# Fitting a minibinder to a Rhizobacter ankyrin repeat protein

A tryptophan in a loop is the most distinctive residue of this site, which also includes a pair of phenylalanines and several glutamates. The target is an ankyrin repeat-containing protein from an unclassified Rhizobacter, possibly just one domain of it. Every structure and binding effect here comes from computation, not experiment.

Target sequence: MPSIESWGDLLRDRSEADVISFIRQQPELVNVPDAVLSEYALEQAVFFEMRELVQVLLDLGANPDQLNDQGCLALHTAIELFERSPKVALQLVDVLLARGADLEARGYPDFTALHRACAVNAIPIAMMLIERGASLTAAAEAWVDGGRTPLDVAWTHRYQELASLLQSRGAKSVDDLPTP

Starting binder, 70 residues: MEKFEEKYEEWKEVFEDFPDFRNYFLKKVARYVDYFIRKNGSVSEEDLADIYLDEFDKNDMLFLELKKKR

Predicted complex (target, then binder):
């Protein structure tokens, strides 16, 4: 059984080139969760902004939709980078989508990628997702009865420009959706 | 440090009532610590407190929703 102790420790302590050499020599680890935190290599590579490693992992068959046991997805981690590194965030979102990441995959707390973009006010990423057909009306139901749409998330954070852009594209609050 | 301690006391009961949120929060902190160490070589107690404070800020809206749900 292939195993790895910690992806986070590996990426913290080794150069990107060394990690690439490591995974090329042990490609069976590409989708193996680590023993310590059940983290996956792809999501961690995204978090550390290791763009070349991300490409190598995807070439080796990393699942872009792999959900860890805390609800983290590589696509959502890439979107969250917008706060720290907006250019890298845009590049990694584009790469992950091009490599088949599911626009509608849910990460904690029951968010789609568009919810996540709204949570961090990532207007360019939100518009990219909408152009790729992201649902404007998906409800994130884990925490609030009836759920929250991406527009609701933008409103909760008081991101007025993003909310206006979403509304111009037909986004609705959960309160304006048809009842089941 | 004192800002961290005040914030943690405020959030403590929500973490107790929603362990999936606590676990998500703590694992986000752990990976930011790893990132900080990669960039800076080490992490002090003050650095750790700042990482926690950033994570509190990022999750403030979810915290408030869960607090209402309690």

The binder meets the target with its second helix (including positions 20 to 38) and its third (including 58 to 69). Each candidate makes changes to the parent sequence, the best design so far, and is compared with it.

## Along the second helix

In which direction do Phe21 to Tyr and Arg38 to Gln shift affinity?

Prediction: Steeply downward. Arg38 hydrogen-bonds to the target's backbone at Leu11 and Arg14, where a helix ends; Gln keeps only the Leu11 bond. Tyr21 trades packing on the target's Tyr108 for a backbone hydrogen bond and touches Asp145, while binder Lys27 and Lys28 lose salt bridges. Helix ends like this one suit positive charge, so losing Arg may contribute.

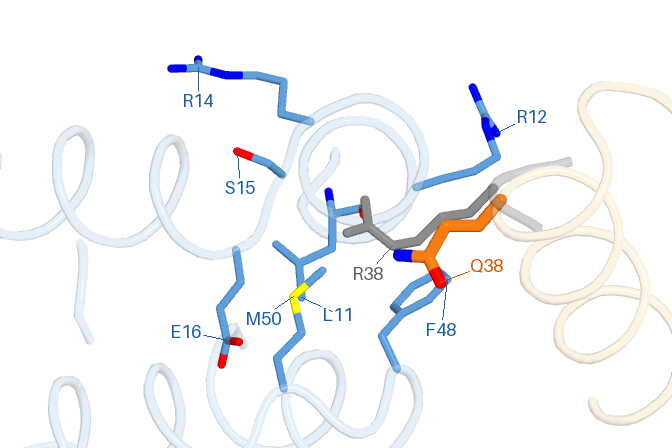
Arg38 to Gln near the target's Leu11, Arg12 and Arg14, with the old side chain gray, the new one orange and target residues blue. Only one of the repeated predictions is pictured each time, with dashes for its possible hydrogen bonds; the discussion ignores those that don't recur across predictions.

Do Tyr24 to Phe and Tyr32 to Asn strengthen binding?

Prediction: Yes, binding strengthens. Phe24 keeps the contact with the target's Tyr108 and adds Cys72, perhaps settling more easily without a hydroxyl. Asn32 only grazes the target's Phe47, where Tyr32 packs, so that ring appears dispensable. Both changes enter the parent sequence.

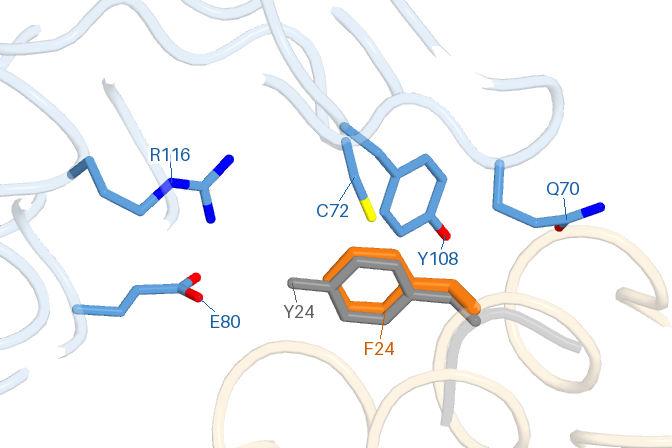
Tyr24 to Phe beside the target's Cys72 and Tyr108.

Are Tyr35 to Phe and Leu62 to Ser a good idea or a bad one for binding?

Prediction: A bad idea; binding drops. Phe35 still lies against the target's Phe47, Phe48 and Arg84 but cannot hydrogen-bond to Glu49. On the third helix, small, polar Ser62 keeps the target's Trp143 but loses Leu's contacts with Tyr108 and Pro109. Either loss could be responsible.

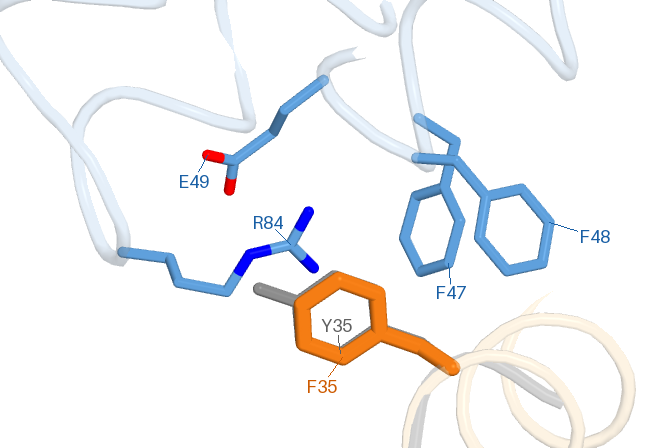
Tyr35 to Phe among the target's Phe47, Phe48, Glu49 and Arg84.

Which way does affinity move with Phe24 to Leu and Arg38 to Pro?

Prediction: Far downward, and the model finds no reliable placement for the binder. Leu removes the ring lying against the target's Cys72 and Tyr108. Pro cannot donate Arg's hydrogen bonds to the target's backbone and tends to disrupt helices, making it a plausible cause.

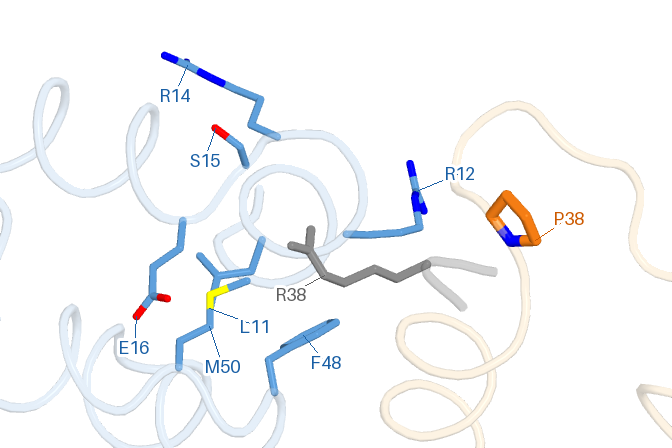
Arg38 to Pro, laid onto the parent's pose, near the target's Leu11, Arg12 and Arg14.

Does the binder hold more tightly with Lys27 to Glu and Arg38 to Lys?

Prediction: Yes, it does. Lys38 stays positive and bonds to the target's backbone at Arg12 as well as Leu11 and Arg14, though it leaves Met50. Glu27 gives up a salt bridge with the target's Glu39 and puts negative charge near Glu39 and Glu43, which hardly explains a gain. Elsewhere, binder Asp20 reaches the target's Tyr108 and Tyr35 loses its bond to Glu49. Lys38 is the likelier benefit, but both changes carry forward.

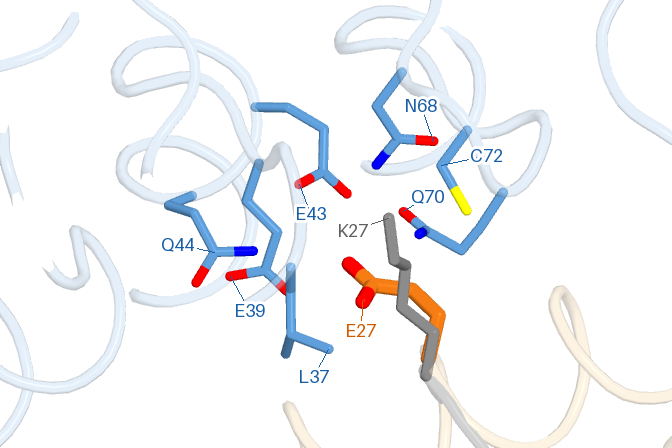
Lys27 to Glu beside the target's Glu39, Glu43 and Gln70.

## Around the target's Tyr108 and Trp143 loops

Good or bad for binding: Phe21 to Leu with Lys69 to Arg?

Prediction: Bad; binding drops sharply. Leu21 still touches the target's Tyr108 and adds a backbone hydrogen bond, but Arg69 merely brushes Trp143, against which Lys packs. Binder Leu62 also comes away from the target's Tyr108 and Pro109, suggesting that the third helix sits less snugly.

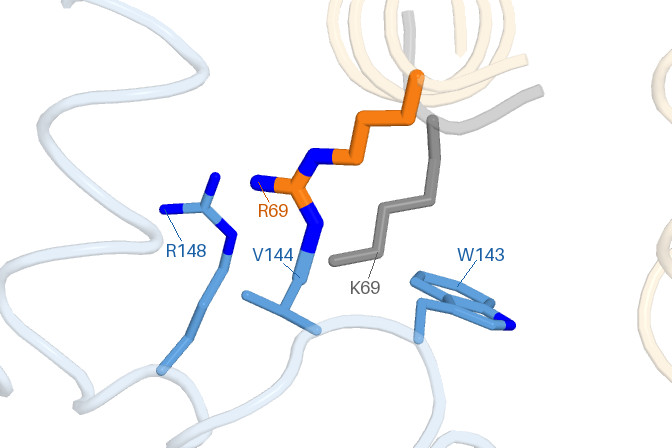
Lys69 to Arg near the target's Trp143 and Val144, with the parent laid onto the candidate's pose.

In which direction do Asn23 to Ile and Glu65 to Trp shift affinity?

Prediction: Downward. Ile23 makes fuller contact with the target's Gln70 than Asn does, and Trp65 rests on Trp143 where Glu touches Val144. These contacts do not explain the decline. One possibility is the loss of negative charge near the target's Arg148, which pairs with Glu65 in the starting design.

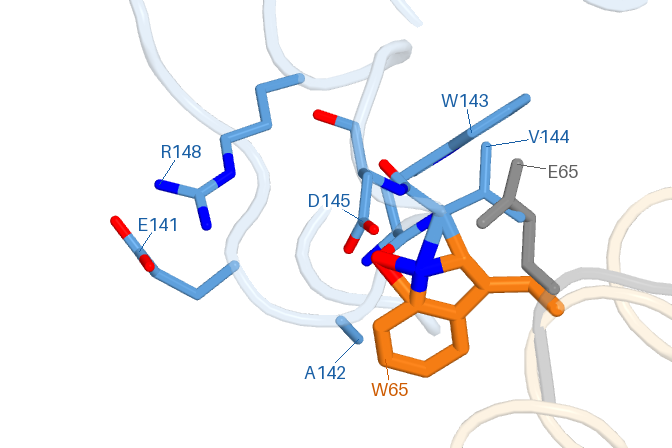
Glu65 to Trp near the target's Trp143, Val144 and Arg148.

## Facing the target's Phe47, Arg12 and Tyr108

Do Phe21 to Tyr and Tyr35 to Ile strengthen binding?

Prediction: No, binding gets much weaker, with no trustworthy pose. Tyr21 adds a hydroxyl to the ring that meets the target's Tyr108. Ile35 replaces a flat ring spanning the target's Phe47, Phe48 and Arg84 with a shorter, branched side chain that probably covers them poorly. Tyr21 also appears in an earlier large decline, so either change may matter.

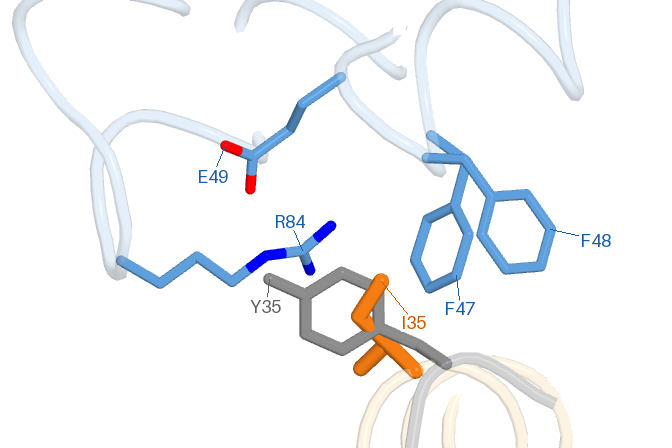
Tyr35 to Ile beside the target's Phe47, Phe48 and Arg84.

Is pairing Asp20 to Phe with Asp34 to Trp a good idea for binding?

Prediction: A bad idea; binding falls steeply and no dependable complex emerges. In the parent sequence, Asp20 touches the target's Tyr108, and Asp34 forms a salt bridge with Arg12 despite lying near negative Asp9. The large rings remove both charges and may crowd the interface.

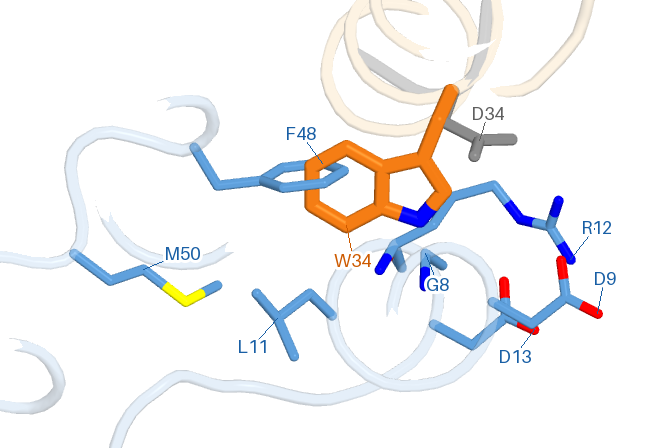
Asp34 to Trp, laid onto the parent's pose, near the target's Asp9, Arg12 and Phe48.

Where does affinity go with Asp34 to Val and Tyr35 to Trp?

Prediction: Far down, again without a credible pose. Val34 cannot pair with the target's Arg12, and Trp35 may be too broad for Tyr's place against Phe47, Phe48 and Arg84. Both uncharged replacements for Asp34 accompany large declines, hinting that its salt bridge matters, though neither is tested alone.

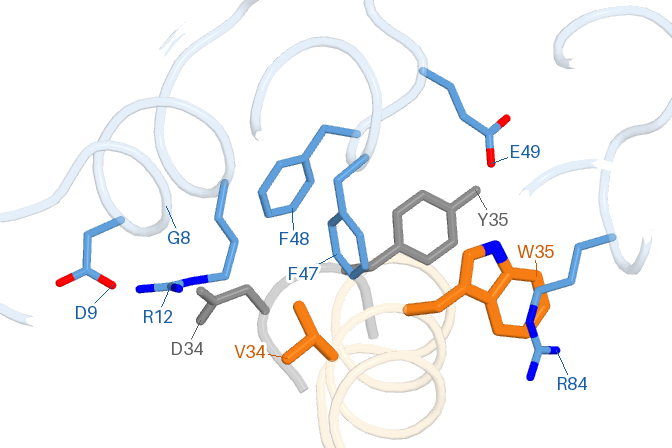
Tyr35 to Trp and Asp34 to Val near the target's Arg12, Phe47, Phe48 and Arg84.

## Near the target's Glu43 and Cys72

Do Glu27 to Tyr and Arg31 to Gln tighten binding?

Prediction: Yes, binding tightens. Tyr27 removes the negative charge beside the target's Glu39 and Glu43. It lies against both, along with Leu37, Gln70 and Cys72, and hydrogen-bonds to Glu43, Gln44 and Asn68. A ring with a polar tip seems well matched to this mixed surface.

Gln31 stays on the target's Phe47, replaces Arg's salt bridge to Glu43 with a hydrogen bond, and loses the bond to Thr77. Binder Tyr35 slips off the target's Phe48. Both changes join the parent sequence, with their separate contributions unknown.

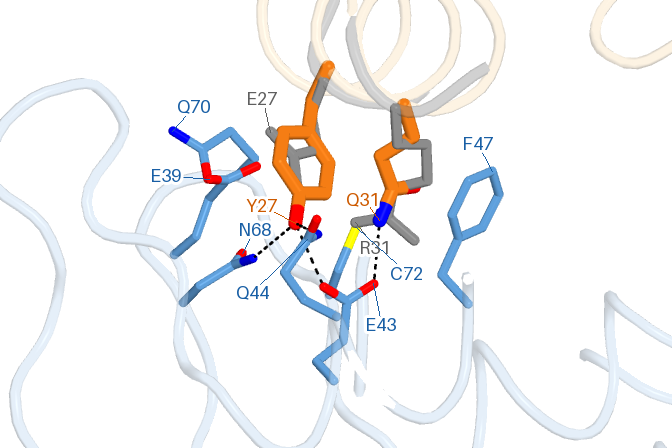
Glu27 to Tyr and Arg31 to Gln among the target's Glu39, Glu43, Gln44, Phe47 and Asn68.

Are Phe24 to Met and Gln31 to Ile good or bad for binding?

Prediction: Bad; binding drops. Flexible Met24 keeps the target's Cys72 and Tyr108 and adds Gln70. Ile31 keeps Phe47 but cannot hydrogen-bond to Glu43, against which binder Tyr27 also stops packing. New hydrogen bonds from binder Tyr27 and Tyr35 apparently do not make up for losing the ring at 24, the polar group at 31, or both.

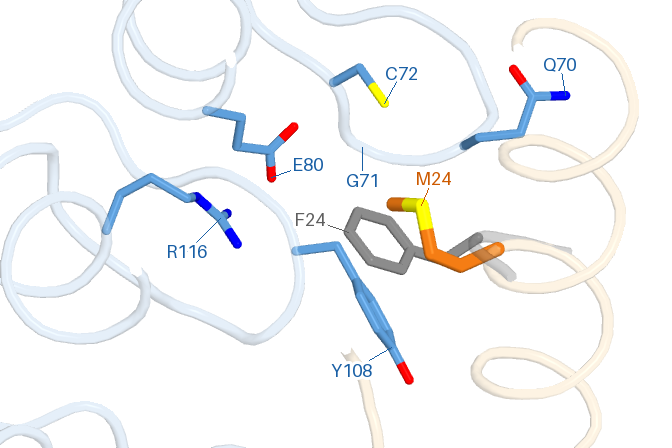
Phe24 to Met beside the target's Gln70, Cys72 and Tyr108.

## Polar contacts across both helices

In which direction do Lys38 to Trp and Glu65 to Asp shift affinity?

Prediction: Downward. Trp38 rests on the target's Arg12 and Phe48 but makes none of Lys's backbone hydrogen bonds. Asp65 preserves the salt bridge that Glu makes with the target's Arg148 in this parent, and adds contact with Trp143. Position 38 is therefore the likelier cause.

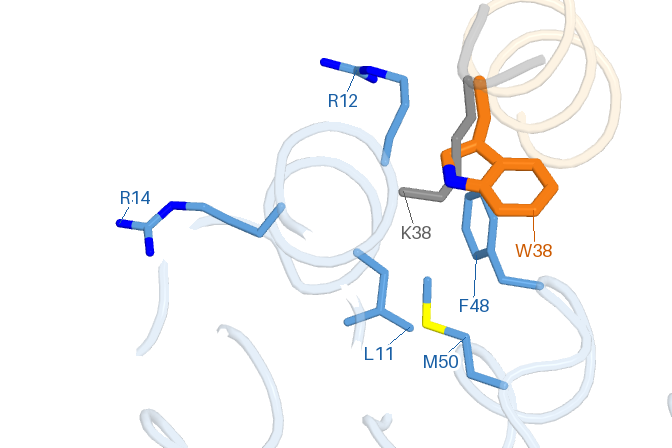
Lys38 to Trp near the target's Leu11, Arg12, Arg14 and Phe48.

Do Tyr27 to Asn and Lys28 to Tyr strengthen binding?

Prediction: No, binding weakens. Short Asn27 retains only the target's Gln70 and Cys72, losing all of Tyr's hydrogen bonds. Tyr28 touches the target's Cys72 and Glu80 and bonds to Thr77, but sacrifices Lys's salt bridge with Glu80. A ring at 28 seems unable to offset these losses.

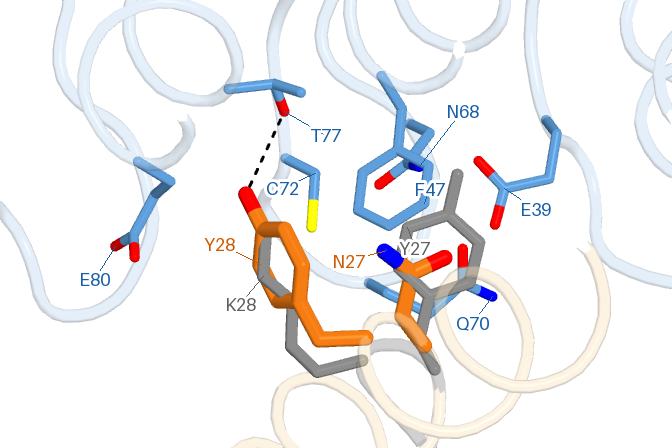
Tyr27 to Asn and Lys28 to Tyr near the target's Gln70, Cys72, Thr77 and Glu80.

Good idea or bad for binding: Asp20 to Trp with Glu65 to Ser?

Prediction: Bad idea; binding falls. Trp20 spans the target's Tyr108 and Trp143, but binder Phe21 loses Tyr108, perhaps crowded out. Ser65 exchanges the salt bridge with the target's Arg148 for a hydrogen bond to Trp143's backbone and contact with Asp145. The new contacts may be worth less than those they replace.

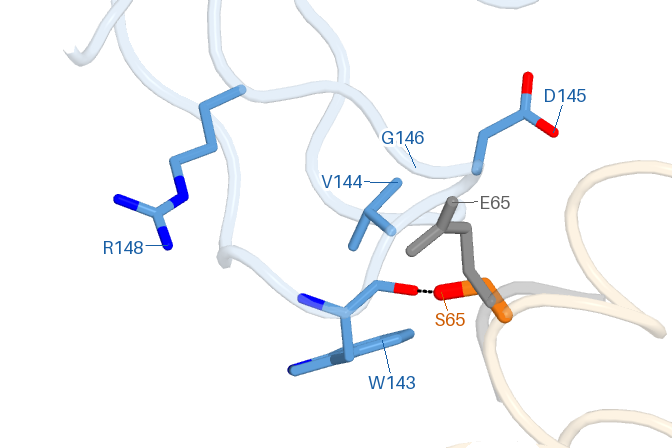
Glu65 to Ser near the target's Trp143, Asp145 and Arg148.

## What this target wants

The best design overall carries Tyr24 to Phe, Lys27 to Tyr, Arg31 to Gln, Tyr32 to Asn and Arg38 to Lys. It is predicted to bind far better than the starting binder, with a confidently modelled interface.

Final sequence: MEKFEEKYEEWKEVFEDFPDFRNFFLYKVAQNVDYFIKKNGSVSEEDLADIYLDEFDKNDMLFLELKKKR

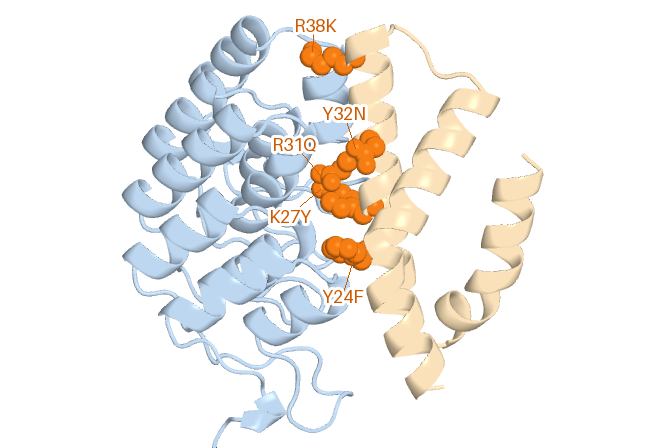
The final complex, with the target pale blue, the binder pale orange and side chains that differ from the start as orange spheres.

Because changes come in pairs, each preference is an inference. On the second helix, the predictions favor Phe21 and Phe24 against the target's Tyr108, Tyr27 and Gln31 hydrogen-bonding to its Glu43, and Tyr35 on its Phe47. They also favor Lys28 opposite the target's Glu80, Asp34 opposite its Arg12, and a positive hydrogen-bond donor at 38 for the backbone from Leu11 to Arg14.

On the third helix, they favor Leu62, Leu66 and Lys69 around the target's Trp143, and an acidic residue at 65 for its Arg148.

The predictions argue against replacing Phe21, reshaping the ring at 35, putting Pro at 38, and trading the charges at 20, 34, 38 or 65 for bulky aromatic side chains.